Binder variants against dynein light chain

The target is dynein light chain: MASAMPPAENMPEKKEKLEPQIKSVDMSEDMQAEAIEVAQEAMEKNTIEKDIAQHIKREFDQRKGATWHCIVGRNFGSFVTHETKHFIYFYLGHVAILLFKTQ

The starting binder is: PIKKNENGNPKVPITIIFYDKKTKEKRKYEYDVEKGKEFPIEFPFGGNKFSFVLTPDAPLKIIIIQ

Backbone model:
């Protein structure tokens, strides 16, 4: 029996838990993990990119204080002014997510 | 310095610039939005869609490069 069988029941069989690809970051490790978890939840609950961005931005405003901004798109570079230690740009599947704070 | 419009409501300028490195196409969008108010906006550019959810408290400039 192939060992591929045991991994099948480990888990969430749903493919919604996408692995992040961090492309650029100025953010503590704890906050990076939090941004990824919030984004994973946002993509699980929403299919429309605007709603994904809104979920992430509002959740971070609530948890970390104003003011956060979120941009969702595909394959882009960016230049933004941000508060130091409050910037992350990452992919989650085919979606690129930019999240940053301004004072 | 804080800008105000005719009603005395504070407004903040937002500039969004899209630049395609290959075609050299550039698009610039400028808005004056109410300070502290959530501002959702979407743009098509280079065959992709970009969804922004912003709440500027100060002038904000965002450059997107394809």
């Amino acid at each position: 029996m192939a060992s591929a069988m045991p991994p099948a029941e480990n888990m969430p069989e749903k493919k919604e838990k996408l692995e992040p690809q961090i492309k650029s970051v100025d953010m503590s490790e704890d906050m990076q993990a939090e941004a990824i978890e919030v984004a994973q939840e946002a993509m699980e609950k929403n299919t429309i990119e605007k709603d994904i961005a809104q979920h992430i931005k509002r959740e971070f405003d609530q948890r970390k204080g104003a003011t956060w901004h979120c941009i969702v798109g595909r394959n882009f570079g960016s230049f933004v002014t941000h508060e130091t230690k409050h910037f992350i740009y990452f992919y989650l599947g085919h979606v690129a997510i930019l999240l940053f704070k301004t004072q | 310095p804080i800008k105000k419009n005719e009603n005395g409501n504070p407004k903040v300028p937002i500039t969004i610039i899209f630049y395609d490195k290959k075609t050299k196409e550039k698009r610039k969008y400028e808005y004056d939005v109410e300070k502290g108010k959530e501002f959702p906006i979407e743009f098509p550019f280079g065959g992709n869609k970009f969804s922004f959810v912003l709440t500027p408290d100060a002038p904000l400039k965002i450059i997107i490069i394809q």

No binder described here has been made or tested, and all structures and binding outcomes are computed predictions.

1. The first candidate changes alanine 58 to arginine in a binder loop, where the alanine has no steady target contact. Against the template (the best design so far, here the starting binder), predicted binding is better, and the edit is kept. Arg58 hydrogen-bonds to target Gln103, probably thanks to its longer reach, although such a flexible contact may depend on its surroundings.

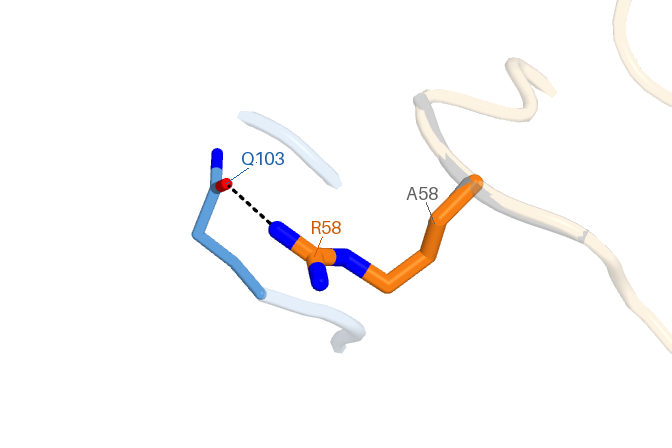
Alanine 58 to arginine beside target Gln103, with the old side chain gray, the new one orange and target residues blue. Dashes in these pictures mark polar contacts in a single prediction; the text goes by what most predictions agree on, which may be fewer bonds.

2. The edit is asparagine 48 to glutamine in the binder's fourth strand, where the asparagine only grazes target Arg74. On assessment, the binder is predicted to outperform the template, and replaces it. Gln48 lies against Arg74 and hydrogen-bonds to the backbone of target Arg74 and Asn75. The extra methylene probably brings the amide within reach of that loop.

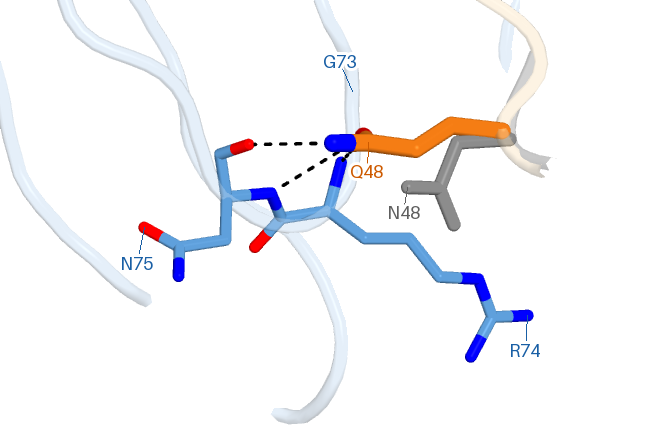
Asparagine 48 to glutamine, with target Gly73, Arg74 and Asn75.

3. This candidate changes phenylalanine 50 to valine in the same strand, where the ring rests on target Phe76. With valine, the modelled complex seems more loosely bound, and the template stands. Val50 only brushes target Ile71, Val72 and Gly73, while binder Phe45 takes up contact with Phe76. Binder Gln48 trades its bonds to the target backbone for another hydrogen bond to Arg74. Valine appears too short to replace the ring.

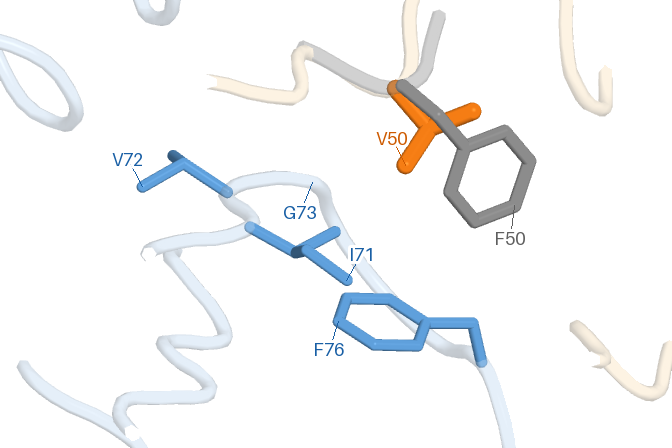
Phenylalanine 50 to valine, with target Ile71, Val72, Gly73 and Phe76.

4. Three edits come together: glutamate 42 to valine, leucine 54 to tryptophan and proline 56 to serine. Glu42, in the third strand, contacts target Lys50, while Leu54 rests on target His69 and the loop residue Pro56 grazes it. This variant's predicted binding is far weaker than the template's, and it is discarded. It cannot be placed reliably on the target. Tryptophan may crowd His69, but no edit can be singled out.

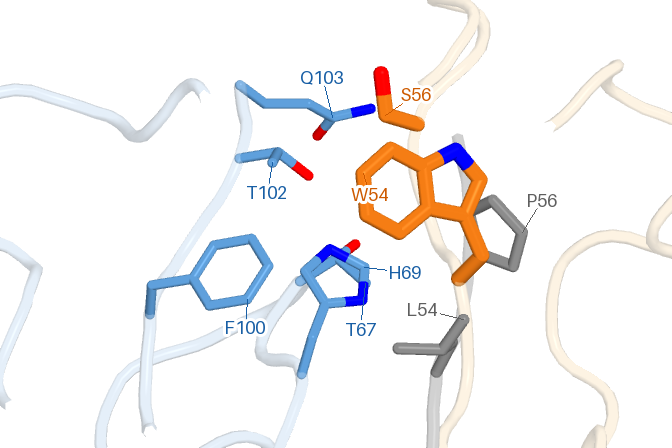
Leucine 54 to tryptophan and proline 56 to serine, laid onto the template's pose, with target Thr67, His69, Phe100, Thr102 and Gln103.

5. The edit is lysine 4 to tyrosine, at a loop position without lasting target contact. Against the template, the prediction is about equivalent, and the edit is not kept. Tyr4 does not engage the target either, which probably explains the result.

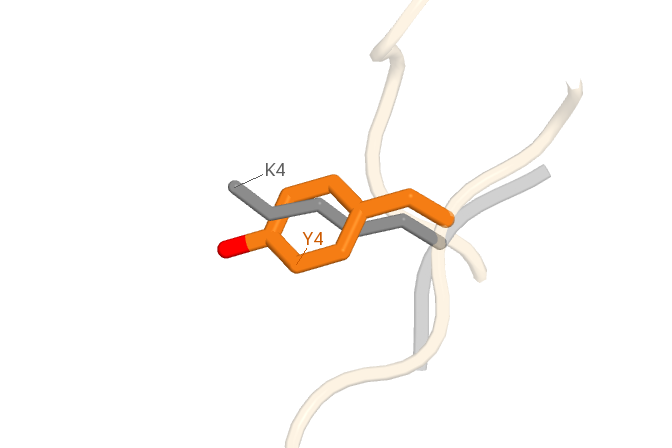
Lysine 4 to tyrosine, with no target residue close enough to draw.

6. This candidate changes phenylalanine 50 to glutamine, replacing the ring that meets target Phe76. The binder is predicted to underperform the template by a wide margin and is dropped. Gln50 still touches Phe76 and hydrogen-bonds to the backbone of target Arg74. However, binder Gln48 loses its bonds to the target backbone, and binder Ile62 leaves target Phe100. A polar amide seems a poor substitute for aromatic packing and may compete with Gln48.

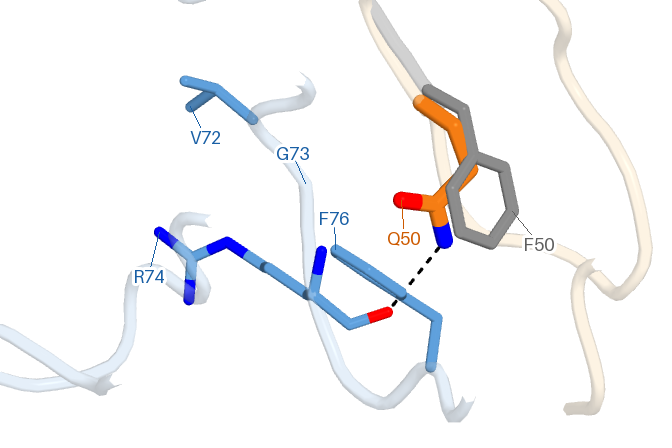
Phenylalanine 50 to glutamine, with target Val72, Gly73, Arg74 and Phe76.

7. The edits are glutamine 48 to asparagine, serine 51 to valine and arginine 58 to proline. Gln48 bonds to the backbone of target Arg74 and Asn75, Ser51 touches target Glu49 and Lys50 and pairs with Val72, and Arg58 here only skims target Thr102 and Gln103. With all three, the modelled complex seems far more loosely bound, so none is kept. Asn48 touches Arg74 without the hydrogen bonds, Val51 retains serine's contacts, and Pro58 grazes Thr102, while binder Asp57 loses its bond to target Thr67. The lost hydrogen bonds are plausible causes, though the edits are not separated.

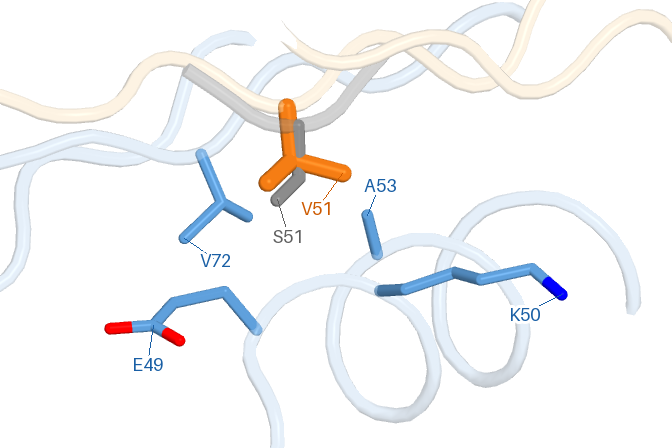
Serine 51 to valine, with target Glu49, Lys50, Ala53 and Val72.

8. This candidate combines glutamate 38 to glycine, phenylalanine 52 to tyrosine and isoleucine 62 to lysine. Along the target helix, third-strand Glu38 hydrogen-bonds to Gln54, touches Lys57 and forms a salt bridge with Arg58. Phe52 rests on target Ile71, and fifth-strand Ile62 on target Ile71, Val80 and Phe100. Binding of this variant is predicted to be far weaker than that of the template, which stands. No dependable bound arrangement emerges. Removing the salt bridge and putting polar groups on a nonpolar surface could both contribute.

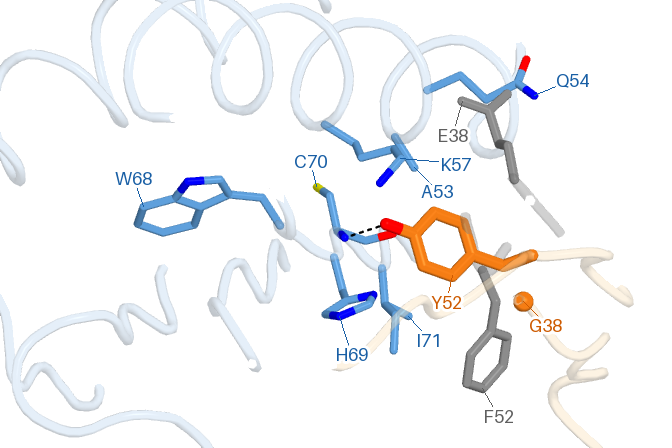
Phenylalanine 52 to tyrosine and glutamate 38 to glycine, with target residues including Gln54, Lys57 and Ile71.

9. The edits are lysine 4 to tyrosine, lysine 11 to leucine and aspartate 57 to lysine. Neither original lysine contacts the target steadily, while the loop residue Asp57 hydrogen-bonds to target Thr67. Against the template, the prediction is better, and all three are carried forward. Tyr4 and first-strand Leu11 stay off the interface, binder Lys57 only brushes target Ala66, Thr67 and Gln103, and binder Leu60 gains contact with target Phe100. These contacts do not clearly explain the gain. Tyr4 alone was neutral, which points to the other edits or the combination.

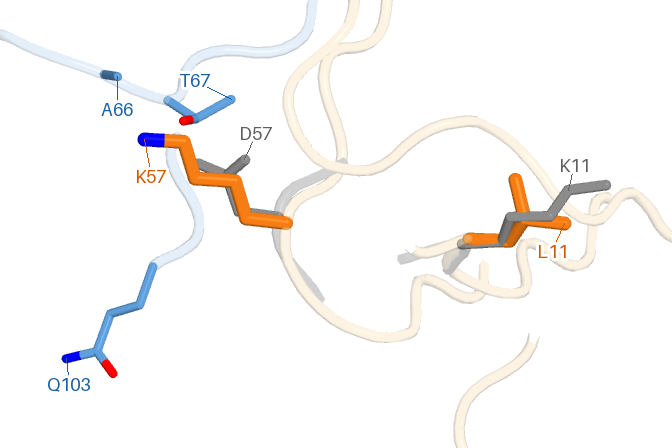
Aspartate 57 to lysine and lysine 11 to leucine, with target Ala66, Thr67 and Gln103.

10. The edit is leucine 54 to isoleucine, where the fourth strand lies against target His69. Once assessed, the binder is expected to perform like the template, which is retained. Ile54 keeps that contact, although binder Ile62 loses touch with target Ile71. The two isomers probably cover the histidine similarly.

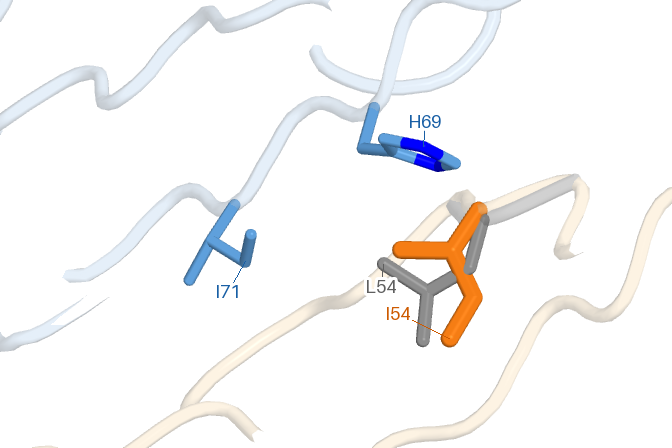
Leucine 54 to isoleucine, with target His69 and Ile71.

11. This candidate changes isoleucine 63 to leucine in the fifth strand, where Ile63 lies against target Phe79 and pairs with it backbone to backbone. With leucine, the modelled complex seems just as tightly bound, and the template stays. Leu63 preserves both interactions, suggesting that side-chain branching matters little here.

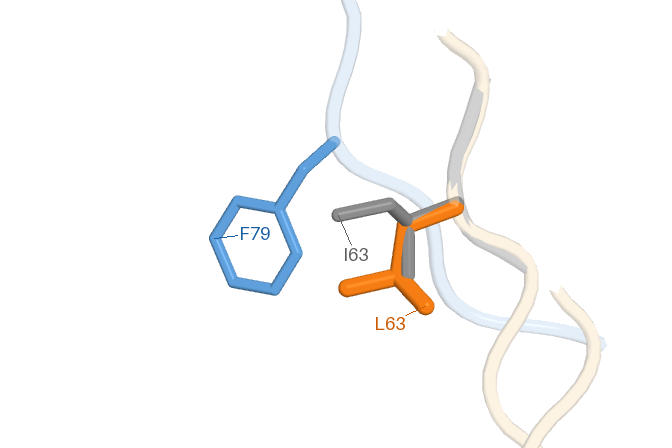
Isoleucine 63 to leucine, with target Phe79.

12. The edit is isoleucine 63 to lysine, at the same contact with target Phe79. For the lysine variant, predicted binding is on par with that of the template, and the edit is not adopted. Lys63 maintains the backbone bond and the packing, probably by laying its methylenes on the ring while its charge remains in solvent.

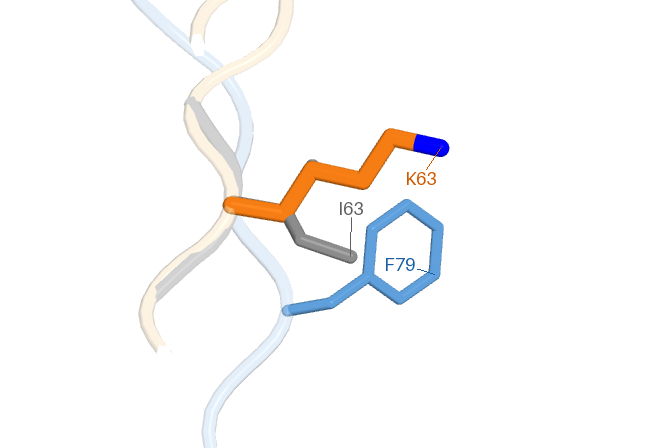
Isoleucine 63 to lysine, with target Phe79.

13. This candidate changes only phenylalanine 52 to tyrosine, where the fourth strand meets target Ile71. Against the template, the prediction is far worse, and the edit is rejected. Tyr52 still rests on Ile71, so the contacts do not explain the loss. The added hydroxyl may be crowded or buried without a partner, and it could also have contributed in candidate 8.

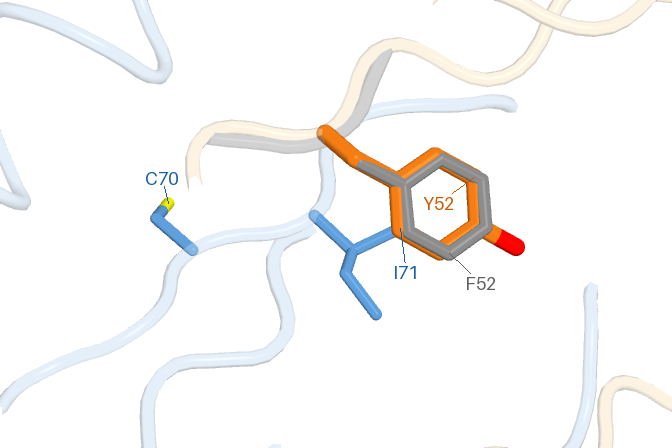
Phenylalanine 52 to tyrosine, with target Cys70 and Ile71.

14. The edit is isoleucine 65 to threonine in the fifth strand, where Ile65 pairs with the backbone of target Gly77 and touches target Phe79. The binder is predicted to perform like the template, which remains in place. Thr65 holds the backbone bond but gives up Phe79, so that side-chain contact appears dispensable.

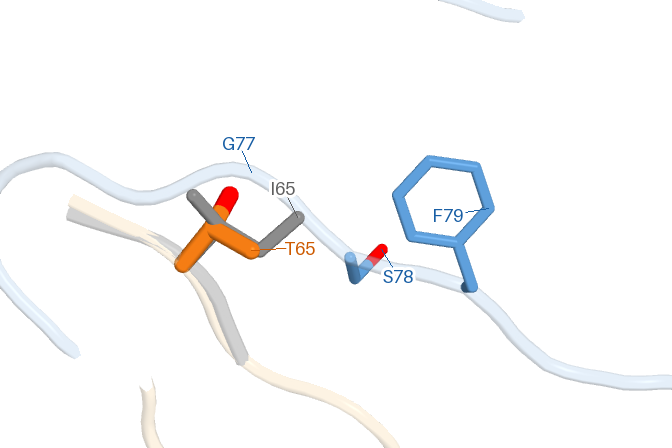
Isoleucine 65 to threonine, with target Gly77, Ser78 and Phe79.

15. This candidate changes valine 53 to alanine in the fourth strand. Val53 pairs with the backbone of target Cys70 and touches Ala53, Gln54 and Lys57 of the target helix. With alanine, the modelled complex seems about as tightly bound, and the template is unchanged. The alanine loses only Gln54, while binder Glu38 leaves target Gln54 and Lys57 to lie against target Arg58. The preserved backbone pairing probably matters more than bulk.

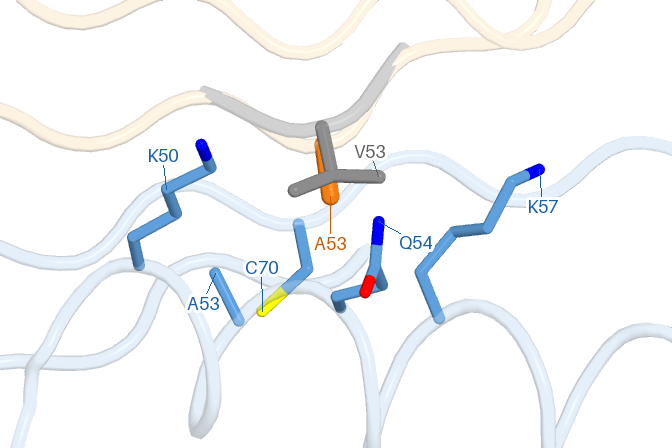
Valine 53 to alanine, with target Lys50, Ala53, Gln54, Lys57 and Cys70.

16. The edit is isoleucine 63 to alanine, again at the side chain resting on target Phe79. This variant's predicted binding is weaker than the template's, and it is set aside. The backbone bond survives, but neither Ala63 nor binder Ile65 lies against Phe79. Since leucine and lysine are tolerated, the position seems to need enough aliphatic length to cover the ring.

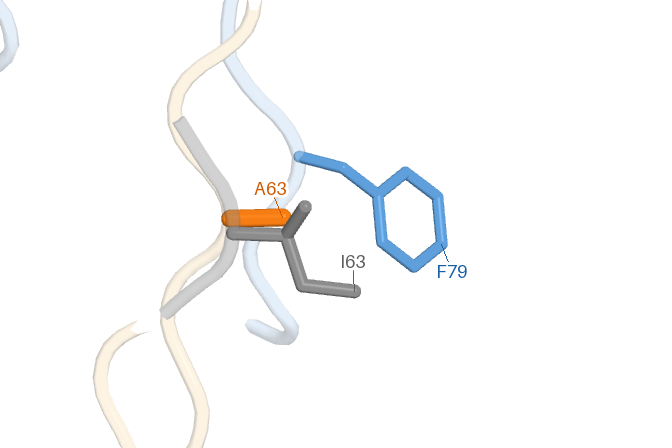
Isoleucine 63 to alanine, with target Phe79.

17. This candidate returns arginine 58 to alanine in the binder loop, where the arginine now leans on target Gln103 without a hydrogen bond. Against the template, the prediction is about equivalent, and arginine stays. Ala58 scarcely reaches Gln103. Arginine's advantage in candidate 1 seems to depend on context, perhaps including the since altered neighbour at position 57.

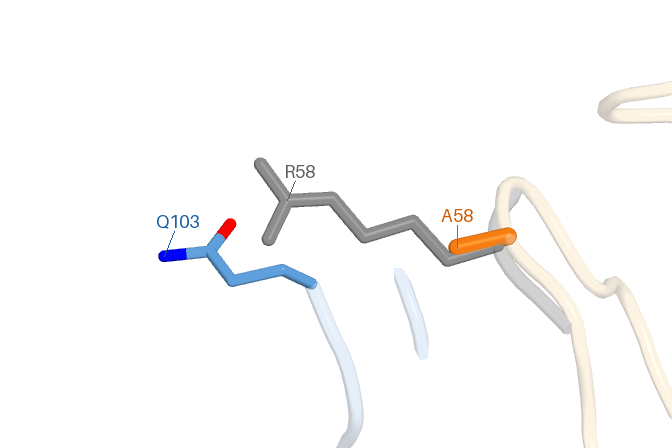
Arginine 58 to alanine, with target Gln103.

18. The edit is serine 51 to valine alone, where the fourth strand touches target Glu49 and Lys50 and pairs with target Val72. On assessment, the binder is predicted to perform like the template and does not replace it. Val51 keeps these contacts, binder Lys49 gains a salt bridge with target Glu49, and binder Glu42 leaves target Lys50. The loss in candidate 7 therefore probably involves its other edits.

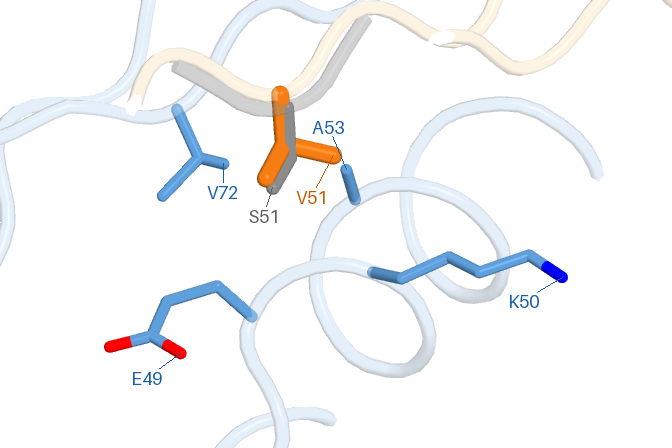
Serine 51 to valine, with target Glu49, Lys50, Ala53 and Val72.

The best design is candidate 9, which carries Tyr4, Leu11, Gln48, Lys57 and Arg58 and is predicted to bind far better than the starting binder. Its sequence is: PIKYNENGNPLVPITIIFYDKKTKEKRKYEYDVEKGKEFPIEFPFGGQKFSFVLTPKRPLKIIIIQ

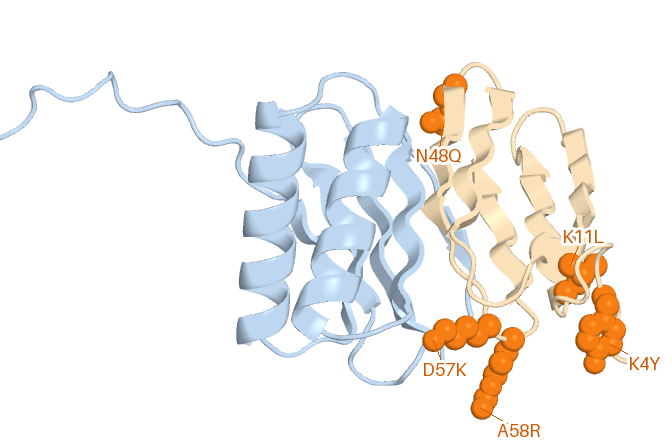
The whole final complex, with the target pale blue, the binder pale orange and side chains that differ from the start as orange spheres.

The predictions favor a binder that pairs with the target's strands, joining the backbone at binder positions 51, 53, 63 and 65 to target Val72, Cys70, Phe79 and Gly77, respectively. They favor phenylalanine at 50 against target Phe76, phenylalanine at 52 against target Ile71, and glutamine at 48 to reach the backbone of target Arg74 and Asn75. Position 63 calls for a side chain long enough to cover target Phe79. Binder Glu38 on the target helix and Ile62 on the nonpolar patch appear worth keeping, though neither is varied alone.

Valine at 51, alanine at 53, isoleucine at 54 and threonine at 65 are each tolerated, and the benefit of arginine at 58 depends on context. The predictions disfavor valine or glutamine at 50, tyrosine at 52 and alanine at 63, as well as the combination of Val42, Trp54 and Ser56.